# A helical minibinder on the strands and loops of an Omegavirus HNH endonuclease

The binder covered a surface of β-strands and connecting loops on an HNH endonuclease from Omegavirus. This surface mixed positively charged arginines with exposed nonpolar side chains, small polar residues and backbone groups available for hydrogen bonding.

Target sequence: MEPDAELWRDIPDYEGLYQASNQGRIRSIDRVIKQASPHGGIIERRMPGRVLAPWAHSADGRPWVSLSCGGKVKRLGVHVLVARAFWGVAPSDKPMALHRNGDPFDNRPENLYWGDNADNMNDAVRHGTHVATRRTECPYGHALADPNIKWTSDRRGRECKACCNANGWARAQRKKGLSPAESDKRAYADRRYAEIMNHQ

Starting binder sequence: PNPWGQLSPEQRAEVLREFSSEAREIVALHPQHAETLAEARRLLAAGDYDGWEERVLQIIEESGLAEEAYLIVQDELNRALQ

A model of the two together, with the target as the first chain:
């Protein structure tokens, strides 16, 4: 038995430009763009439709894509786009696209539903993925344990001290006009983590 | 995963060449963007695609320029990953 063909639907507000699939993928549709010529004129370039490679969002690792329409580019979550294409726009009282199984990379429409913040918190508790109650490591894999804990009453939780230091370092570099790579920030955080855990 | 990190060195060099060519044409006509585009180029060469995107989106939002350069780089990334 051959698997069913992938089904594509237009993404609301991007009709004719981008589509979402029942496998959780986003694709662009053929377009023609105007490109500057070395001779000062304007030429046309055909851009074939392609499945987009999603980005990992820096805050949560969820897949994101950038969509271009009418001289504007927006970075949008794949789960939101798939949910809009298959289930329509979110109701005003349930604005969040949520995953039934808690896997942020399973963006098939049957795994997505519209919910509110209470639904999001209940799902996180139900799946054991609520950030404040479950995390034993930061996103870079550093232990959320003493002495690497930075306590903050405003967040009512624990933060990775090494990652906070690396974020501060990166901000300082940007203020100096530098642009540190994500890998440079990760290397800084890993070194700082080793120092913190071995400070004896 | 960051799609930029999945490219080979040859693929990254090609993307950088495409962006550099578009950036030169923009600067020739709109020199007020030279500094931002030079920074965008450095970020792309360093593998900081998020930083590159931020600078290019800034120009798009401020002036409506560079959307084509953005689409060309995105197409090259997606082509390389097909």
């Amino acid at each position: 038995m051959e698997p069913d063909a992938e089904l594509w639907r237009d993404i609301p507000d991007y009709e004719g430009l981008y589509q979402a699939s029942n496998q959780g993928r986003i694709r662009s549709i053929d377009r023609v763009i105007k490109q500057a010529s070395p001779h000062g004129g304007i030429i046309e370039r055909r851009m074939p439709g392609r499945v987009l490679a999603p980005w990992a969002h820096s805050a949560d690792g969820r897949p994101w894509v950038s969509l271009s329409c009418g001289g504007k580019v927006k970075r949008l979550g794949v789960h939101v786009l798939v949910a809009r294409a298959f289930w329509g726009v979110a109701p005003s009282d349930k604005p969040m696209a949520l995953h039934r199984n808690g896997d942020p990379f399973d963006n098939r429409p049957e795994n997505l539903y519209w919910g509110d913040n209470a639904d999001n918190m209940n799902d996180a508790v139900r799946h054991g993925t609520h950030v404040a109650t479950r995390r034993t490591e930061c996103p870079y894999g550093h232990a959320l344990a003493d002495p690497n804990i930075k306590w903050t009453s405003d967040r009512r939780g624990r933060e990775c001290k090494a990652c906070c230091n690396a974020n501060g370092w990166a901000r300082a570099q940007r203020k100096k006009g530098l642009s540190p790579a994500e890998s440079d920030k990760r290397a800084y955080a890993d070194r700082r983590y080793a120092e913190i855990m071995n400070h004896q | 995963p960051n799609p930029w990190g999945q490219l080979s060195p040859e693929q990254r060099a090609e993307v950088l060449r495409e962006f550099s060519s578009e950036a030169r044409e923009i600067v020739a006509l709109h020199p007020q963007h030279a500094e931002t585009l030079a920074e965008a180029r450095r970020l792309l060469a360093a593998g900081d695609y998020d930083g590159w995107e931020e600078r290019v989106l800034q120009i798009i939002e401020e002036s409506g320029l560079a959307e084509e350069a953005y689409l060309i780089v995105q197409d090259e990334l997606n082509r390389a990953l097909q």

The binder's helix 4 supplied much of the starting interface, with helix 1 beside target Gln35 and Arg45, helix 3 beside target Val73 and Arg75, and the N-terminal loop against target Trp55. All structures were predicted, and every effect on binding was judged from a model's scoring of the interface, not measured. Each variant was made from, and compared with, the reference, meaning the best design up to that point. Mutations always refer to the binder.

## The chain ends and the polar contacts

The variant carrying N2Y and L81E was far inferior to the starting design by the score. Binder Asn2 had rested on target Trp55, while Leu81, at the end of helix 4, had only grazed target Ala53. The variant could not be placed reliably on the target, a larger effect than these modest contacts explained.

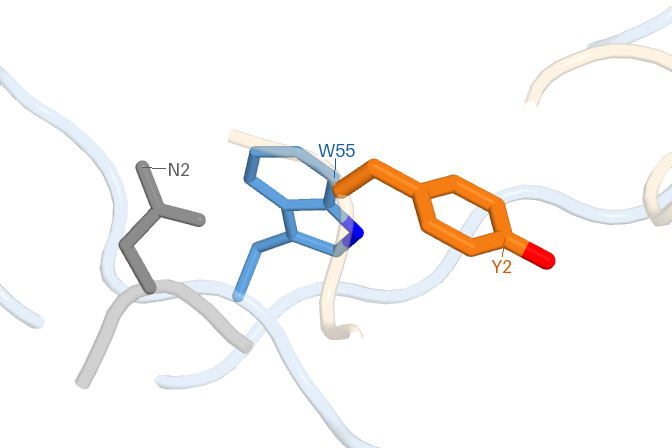
N2Y overlaid on the reference pose beside target Trp55, with the old side chain gray, the new one orange and the target residue blue. Throughout, dashed lines are the polar contacts of just the one model drawn; the text counts only contacts that most of the models share.

With E53R and E67S, the design was expected to be a much weaker binder. In helix 3, Glu53 had hydrogen-bonded to target Ser66 and formed a salt bridge with Arg75; in helix 4, Glu67 had hydrogen-bonded to target Ser68 and the Gly71 backbone. No dependable pose emerged. The new arginine may have repelled Arg75, and serine may have been too short to replace glutamate.

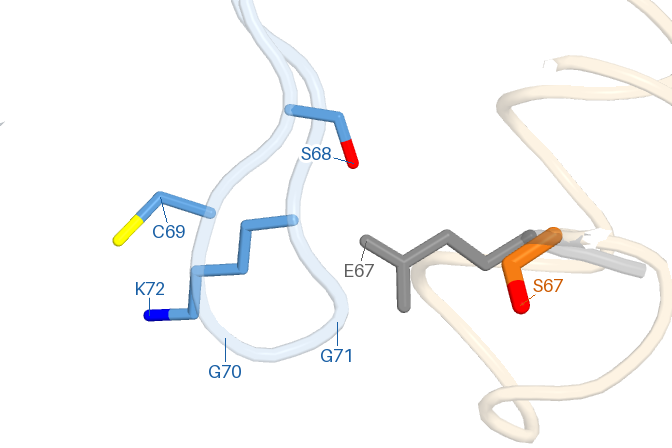
E67S overlaid on the reference pose near target Ser68 through Lys72.

L29Q with D50Q was superior by the score. Binder position 29, in helix 1, made no consistent target contact before or after. In helix 3, Asp50 had formed a salt bridge with target Arg75, whereas Gln50 merely brushed Arg75 and Trp64. The contacts did not explain the gain. Both mutations entered the reference.

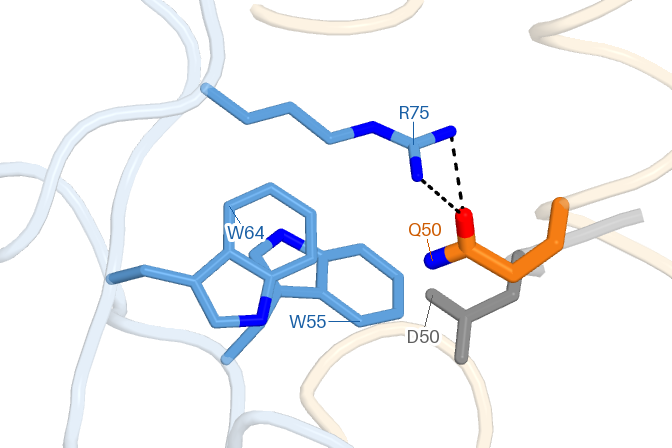
D50Q beside target Trp55, Trp64 and Arg75.

Combining E22I and N78A gave a predicted much weaker binder. In helix 1, Glu22 had lain against target Gln35 and Ala36 and hydrogen-bonded to the Ala36 backbone. In helix 4, Asn78 had touched target Arg50 and Leu52 and bonded to the Ala53 backbone. Neither new side chain could form such bonds, which may be why the binder's placement became uncertain.

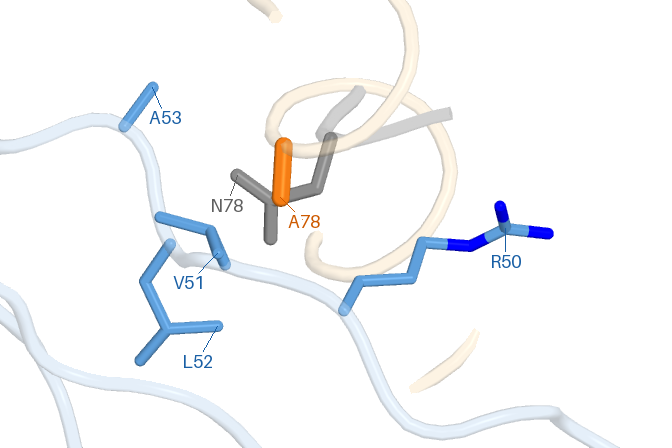
N78A overlaid on the reference pose near target Arg50 through Ala53.

## The nonpolar patches at target Ile33 and Val73

E18I together with I72L was far inferior by the score. Binder Glu18, in helix 1, had made a hydrogen bond to target Gln35 and a salt bridge to Arg45, while Ile18 found no lasting partner. In helix 4, Leu72 kept isoleucine's contacts with target Ile33 and Arg45 but lost Gln35. Nearby contacts shifted too, and binder Asp75 lost its own bridge to Arg45. Poorer charge pairing around that arginine plausibly contributed.

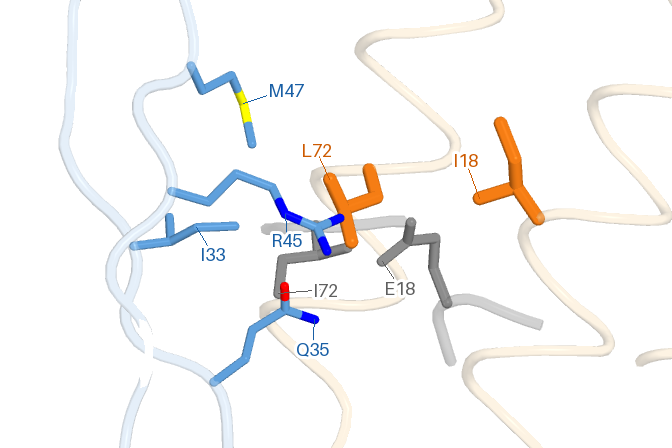
I72L and E18I with target Ile33, Gln35, Arg45 and Met47.

The L57W and L77F variant was expected to bind far more weakly. Binder Leu57, in helix 3, had sat against target Val73, and Leu77, in helix 4, against target Trp55. The aromatic replacements may have been too bulky, although no trustworthy pose was available to show a clash.

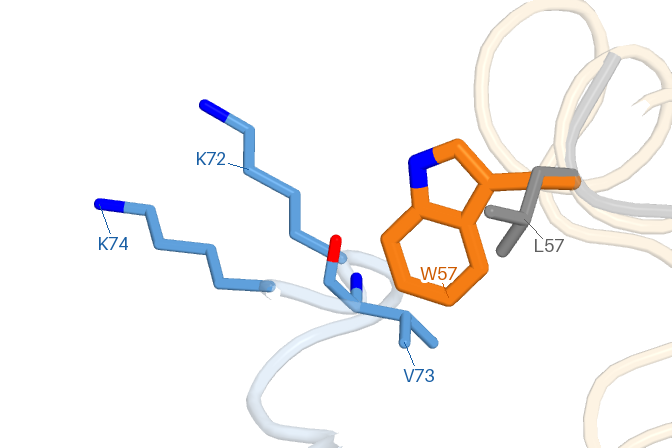
L57W overlaid on the reference pose near target Lys72, Val73 and Lys74.

Pairing E22I with L71Q left the design far inferior by the score. Binder Leu71, in helix 4, had nestled against target Arg31, Ile33 and Met47, a largely nonpolar setting that probably suited glutamine poorly. Isoleucine also removed the hydrogen-bonding group of binder Glu22, so either mutation could have caused the loss of a well-defined complex.

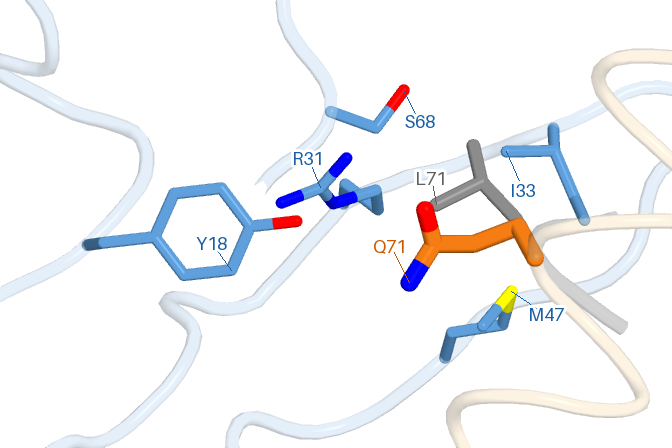
L71Q overlaid on the reference pose near target Arg31, Ile33 and Met47.

## The loops at target Pro38 and Gly71

E25D and Q29L, both in helix 1, made a design expected to be a much stronger binder. Glu25 had touched target Ala36, whereas the shorter Asp25 lay against Pro38. The restored Leu29 covered target Ala36, Ser37 and Pro38, and binder Ala28 also reached that proline. Binder Glu22 exchanged its Ala36 backbone bond for a hydrogen bond to target Gln35 and a salt bridge to Arg45, while binder Glu18 and Glu53 each lost a hydrogen bond.

Burial of the proline ring probably helped. However, Leu29 had made no steady contact in the starting design, so its value seemed to depend on the surrounding sequence. This variant became the reference, with Gln50 retained.

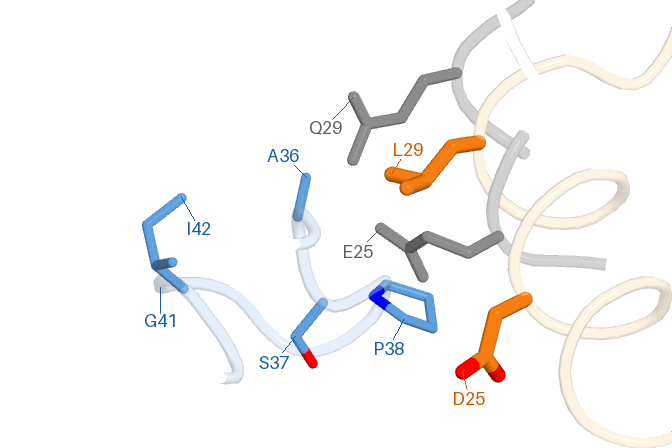
E25D and Q29L beside target Ala36, Ser37 and Pro38.

E67L with I72N was far inferior to this new reference by the score. Leucine could not reproduce binder Glu67's hydrogen bonds to target Ser68 and the Gly71 backbone, and asparagine put a polar group where binder Ile72 had leaned on target Arg45. The model found no convincing arrangement for the complex.

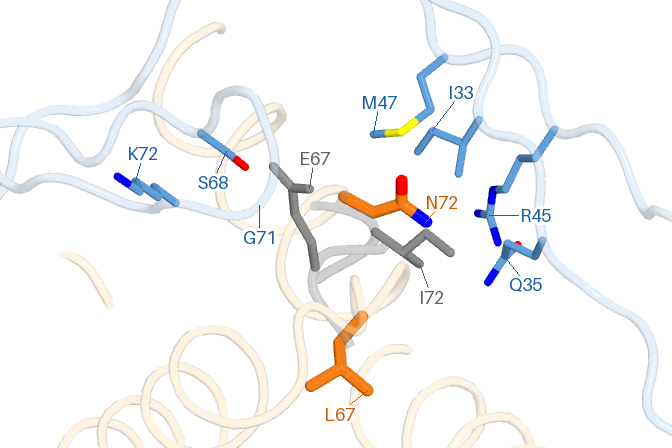
I72N and E67L overlaid on the reference pose near target Ile33, Arg45, Ser68 and Gly71.

When E67L was combined with I72T, a much weaker binder was again predicted. Threonine preserved the β-branching of the isoleucine that had met target Arg45, yet the pose remained unresolved. The shared loss of binder Glu67 was a plausible cause, though both variants also gave up nonpolar surface at position 72.

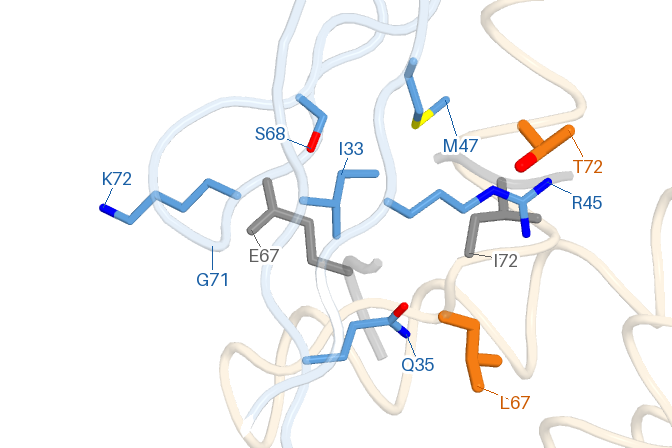
E67L and I72T overlaid on the reference pose near target Ile33, Arg45, Ser68 and Gly71.

By the score, E22H plus E67Q was far inferior. Histidine removed the charge of binder Glu22, which had engaged target Gln35 and Arg45. Glutamine kept the length of binder Glu67 and could still hydrogen-bond, but no reliable pose followed. This suggested that a carboxylate mattered at one or both positions.

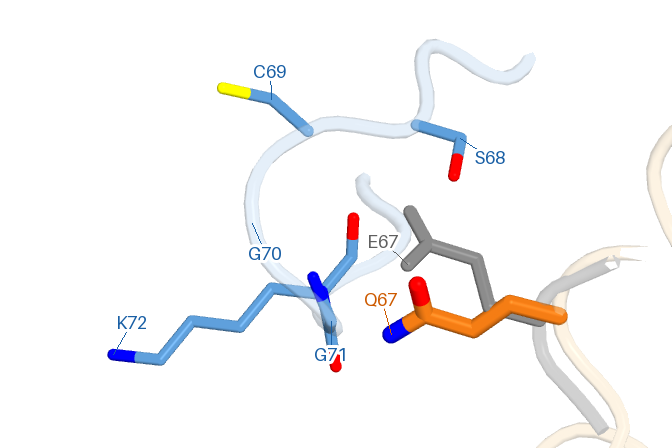
E67Q overlaid on the reference pose near target Ser68 through Lys72.

Y49F and E67R together were expected to weaken binding greatly. Phenylalanine retained the ring with which Tyr49, in binder helix 3, had met target Trp55. Arginine reversed the charge facing target Ser68 and Gly71, close to Lys72. It seemed the likelier reason that the binder had no settled position, but it was not tested alone.

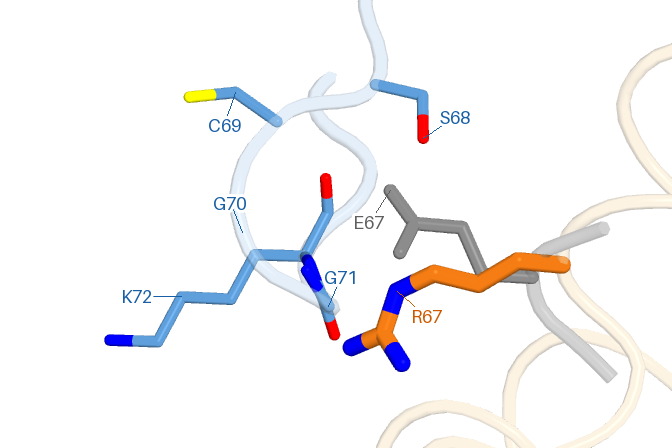
E67R overlaid on the reference pose near target Ser68, Gly71 and Lys72.

## The surfaces around target Gln35 and Trp55

The variant with D25I and E68W was inferior by the score. Binder Ile25 still touched target Pro38. In helix 4, Trp68 kept glutamate's contacts with target Ile33 and Gln35 and spread onto Arg45, Arg46 and Met47. Meanwhile, binder Glu18 lost its bridge to Arg45, Glu22 its bond to Gln35, and Ala28 its contact with Pro38. The ring's wider footprint may have come at the expense of helix 1.

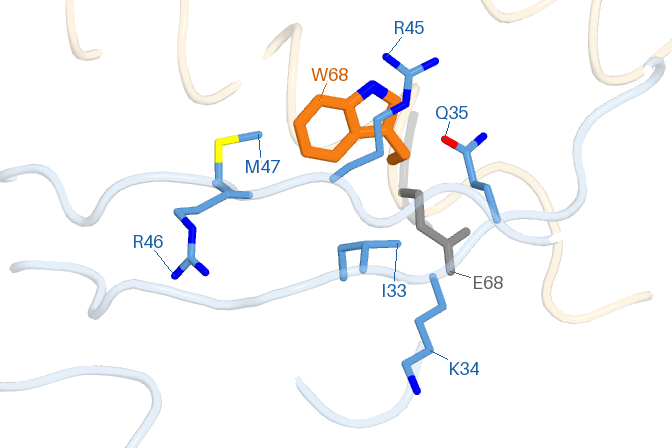
E68W among target Ile33, Gln35, Arg45, Arg46 and Met47.

In the N-terminal loop, P3M and W4M produced a predicted much weaker binder. Binder Pro3 had covered target Ala53, Pro54 and Trp55; Met3 left Ala53 and extended to Ala56 and Pro63. Binder Met4 kept tryptophan's contact with target Trp55, adding Ala53 and a backbone hydrogen bond to Pro54. Further contacts appeared elsewhere, though binder Leu77 left Trp55. These gains perhaps failed to offset replacing a rigid proline and a broad ring with flexible chains.

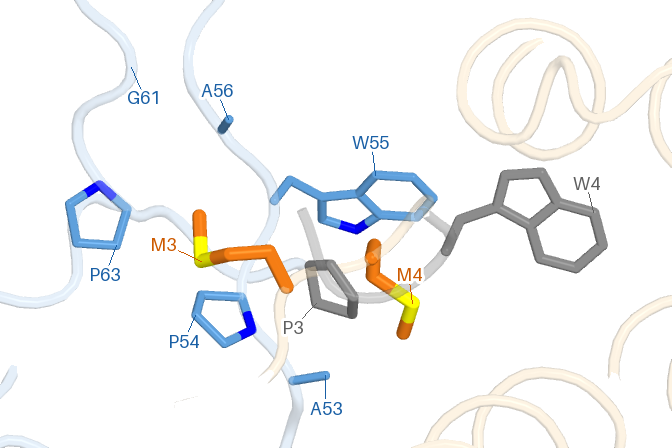
P3M and W4M near target Ala53 through Ala56 and Pro63, with the old binder overlaid on the new pose.

E68D with L77I, both in helix 4, proved superior by the score. Asp68 maintained the contacts with target Ile33 and Gln35, while Ile77 no longer held steadily against target Trp55. Binder Glu67 now rested against target Ser68, trading its hydrogen bond there for one to the Cys69 backbone. A small adjustment of the helix may have helped, but neither mutation could be credited alone. Both were carried into the reference.

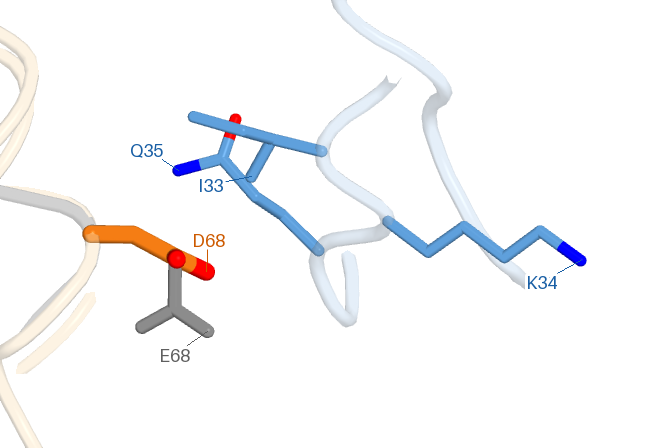
E68D near target Ile33, Lys34 and Gln35, with the old binder overlaid on the new pose.

## Loop contacts and the region around target Arg50

Introducing L29E and E67I gave a design expected to be a far weaker binder. The former put a charge where binder Leu29 had covered target Ala36 through Pro38. The latter removed the carboxylate that had bonded to the target backbone at Cys69 and Gly71. Either mismatch could have accounted for the absence of a credible pose.

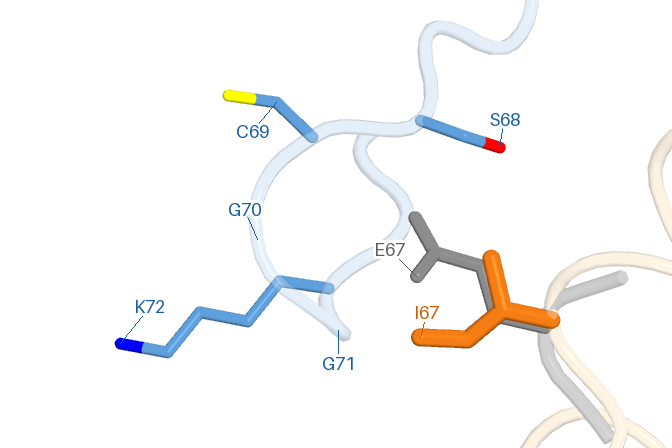
E67I overlaid on the reference pose near target Ser68, Cys69 and Gly71.

L71S alongside R79K was far inferior by the score. Serine offered little to replace binder Leu71 against target Arg31, Ile33 and Met47. Lysine preserved the positive charge of binder Arg79, which had touched the like-charged target Arg50. Lost leucine packing seemed the more probable cause, although the variant's placement was too uncertain to confirm it.

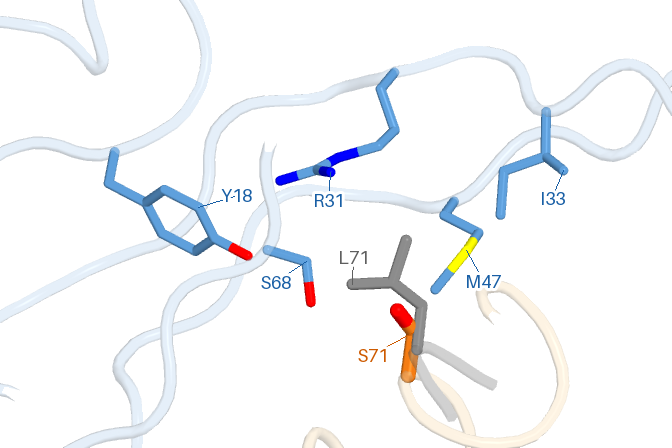
L71S overlaid on the reference pose near target Arg31, Ile33 and Met47.

For P3I with N78A, the prediction was a much weaker binder. Binder Pro3 had lain along target Ala53 through Trp55, and binder Asn78 had touched target Leu52 and hydrogen-bonded to the Ala53 backbone. Disturbing both holds on the same stretch may explain why no clear binding mode remained.

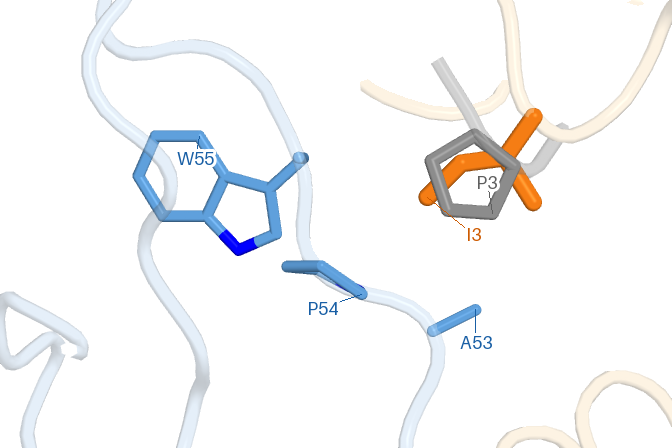
P3I beside target Ala53, Pro54 and Trp55.

## The interface as a whole

The best design overall was the reference established by E68D and L77I. It differed from the start by E25D, D50Q, E68D and L77I, was far superior to it by the score, and had a confidently predicted interface.

Final binder sequence: PNPWGQLSPEQRAEVLREFSSEARDIVALHPQHAETLAEARRLLAAGDYQGWEERVLQIIEESGLAEDAYLIVQDEINRALQ

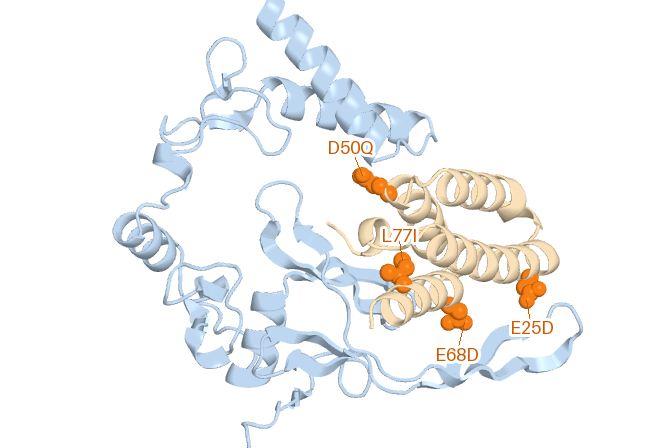
The final complex, with the target pale blue, the binder pale orange and the side chains that differ from the start shown as orange spheres.

Because mutations came in pairs, the preferences at single positions remained inferences. On binder helix 4, the predictions favored Glu67 against the backbone of target Cys69 and Gly71, a small acidic residue at 68, nonpolar Leu71 and Ile72 over target Ile33, Met47 and Arg45, and Asn78 at the target Ala53 backbone. Binder Tyr70 and Asp75 paired with target Ser66 and Arg50, respectively, but were never varied.

On helix 1, the favored arrangement set Glu18 and Glu22 against target Arg45, with binder Asp25, Ala28 and Leu29 around target Pro38. On helix 3, it kept Glu53 by target Arg75 and Leu57 on target Val73, and accepted a neutral Gln50. Binder Asn2, Pro3, Trp4 and Tyr49 surrounded target Trp55, where a contact from position 77 appeared dispensable.

The predictions disfavored variants that removed the glutamates at binder positions 18, 22, 53 or 67, made 71 or 72 polar, shortened Asn78, altered the N-terminal loop, or placed large aromatics at 57, 68 or 77. Overall, they favored carboxylates and amides facing the target's arginines and exposed backbone, with medium-sized aliphatic side chains on its nonpolar patches.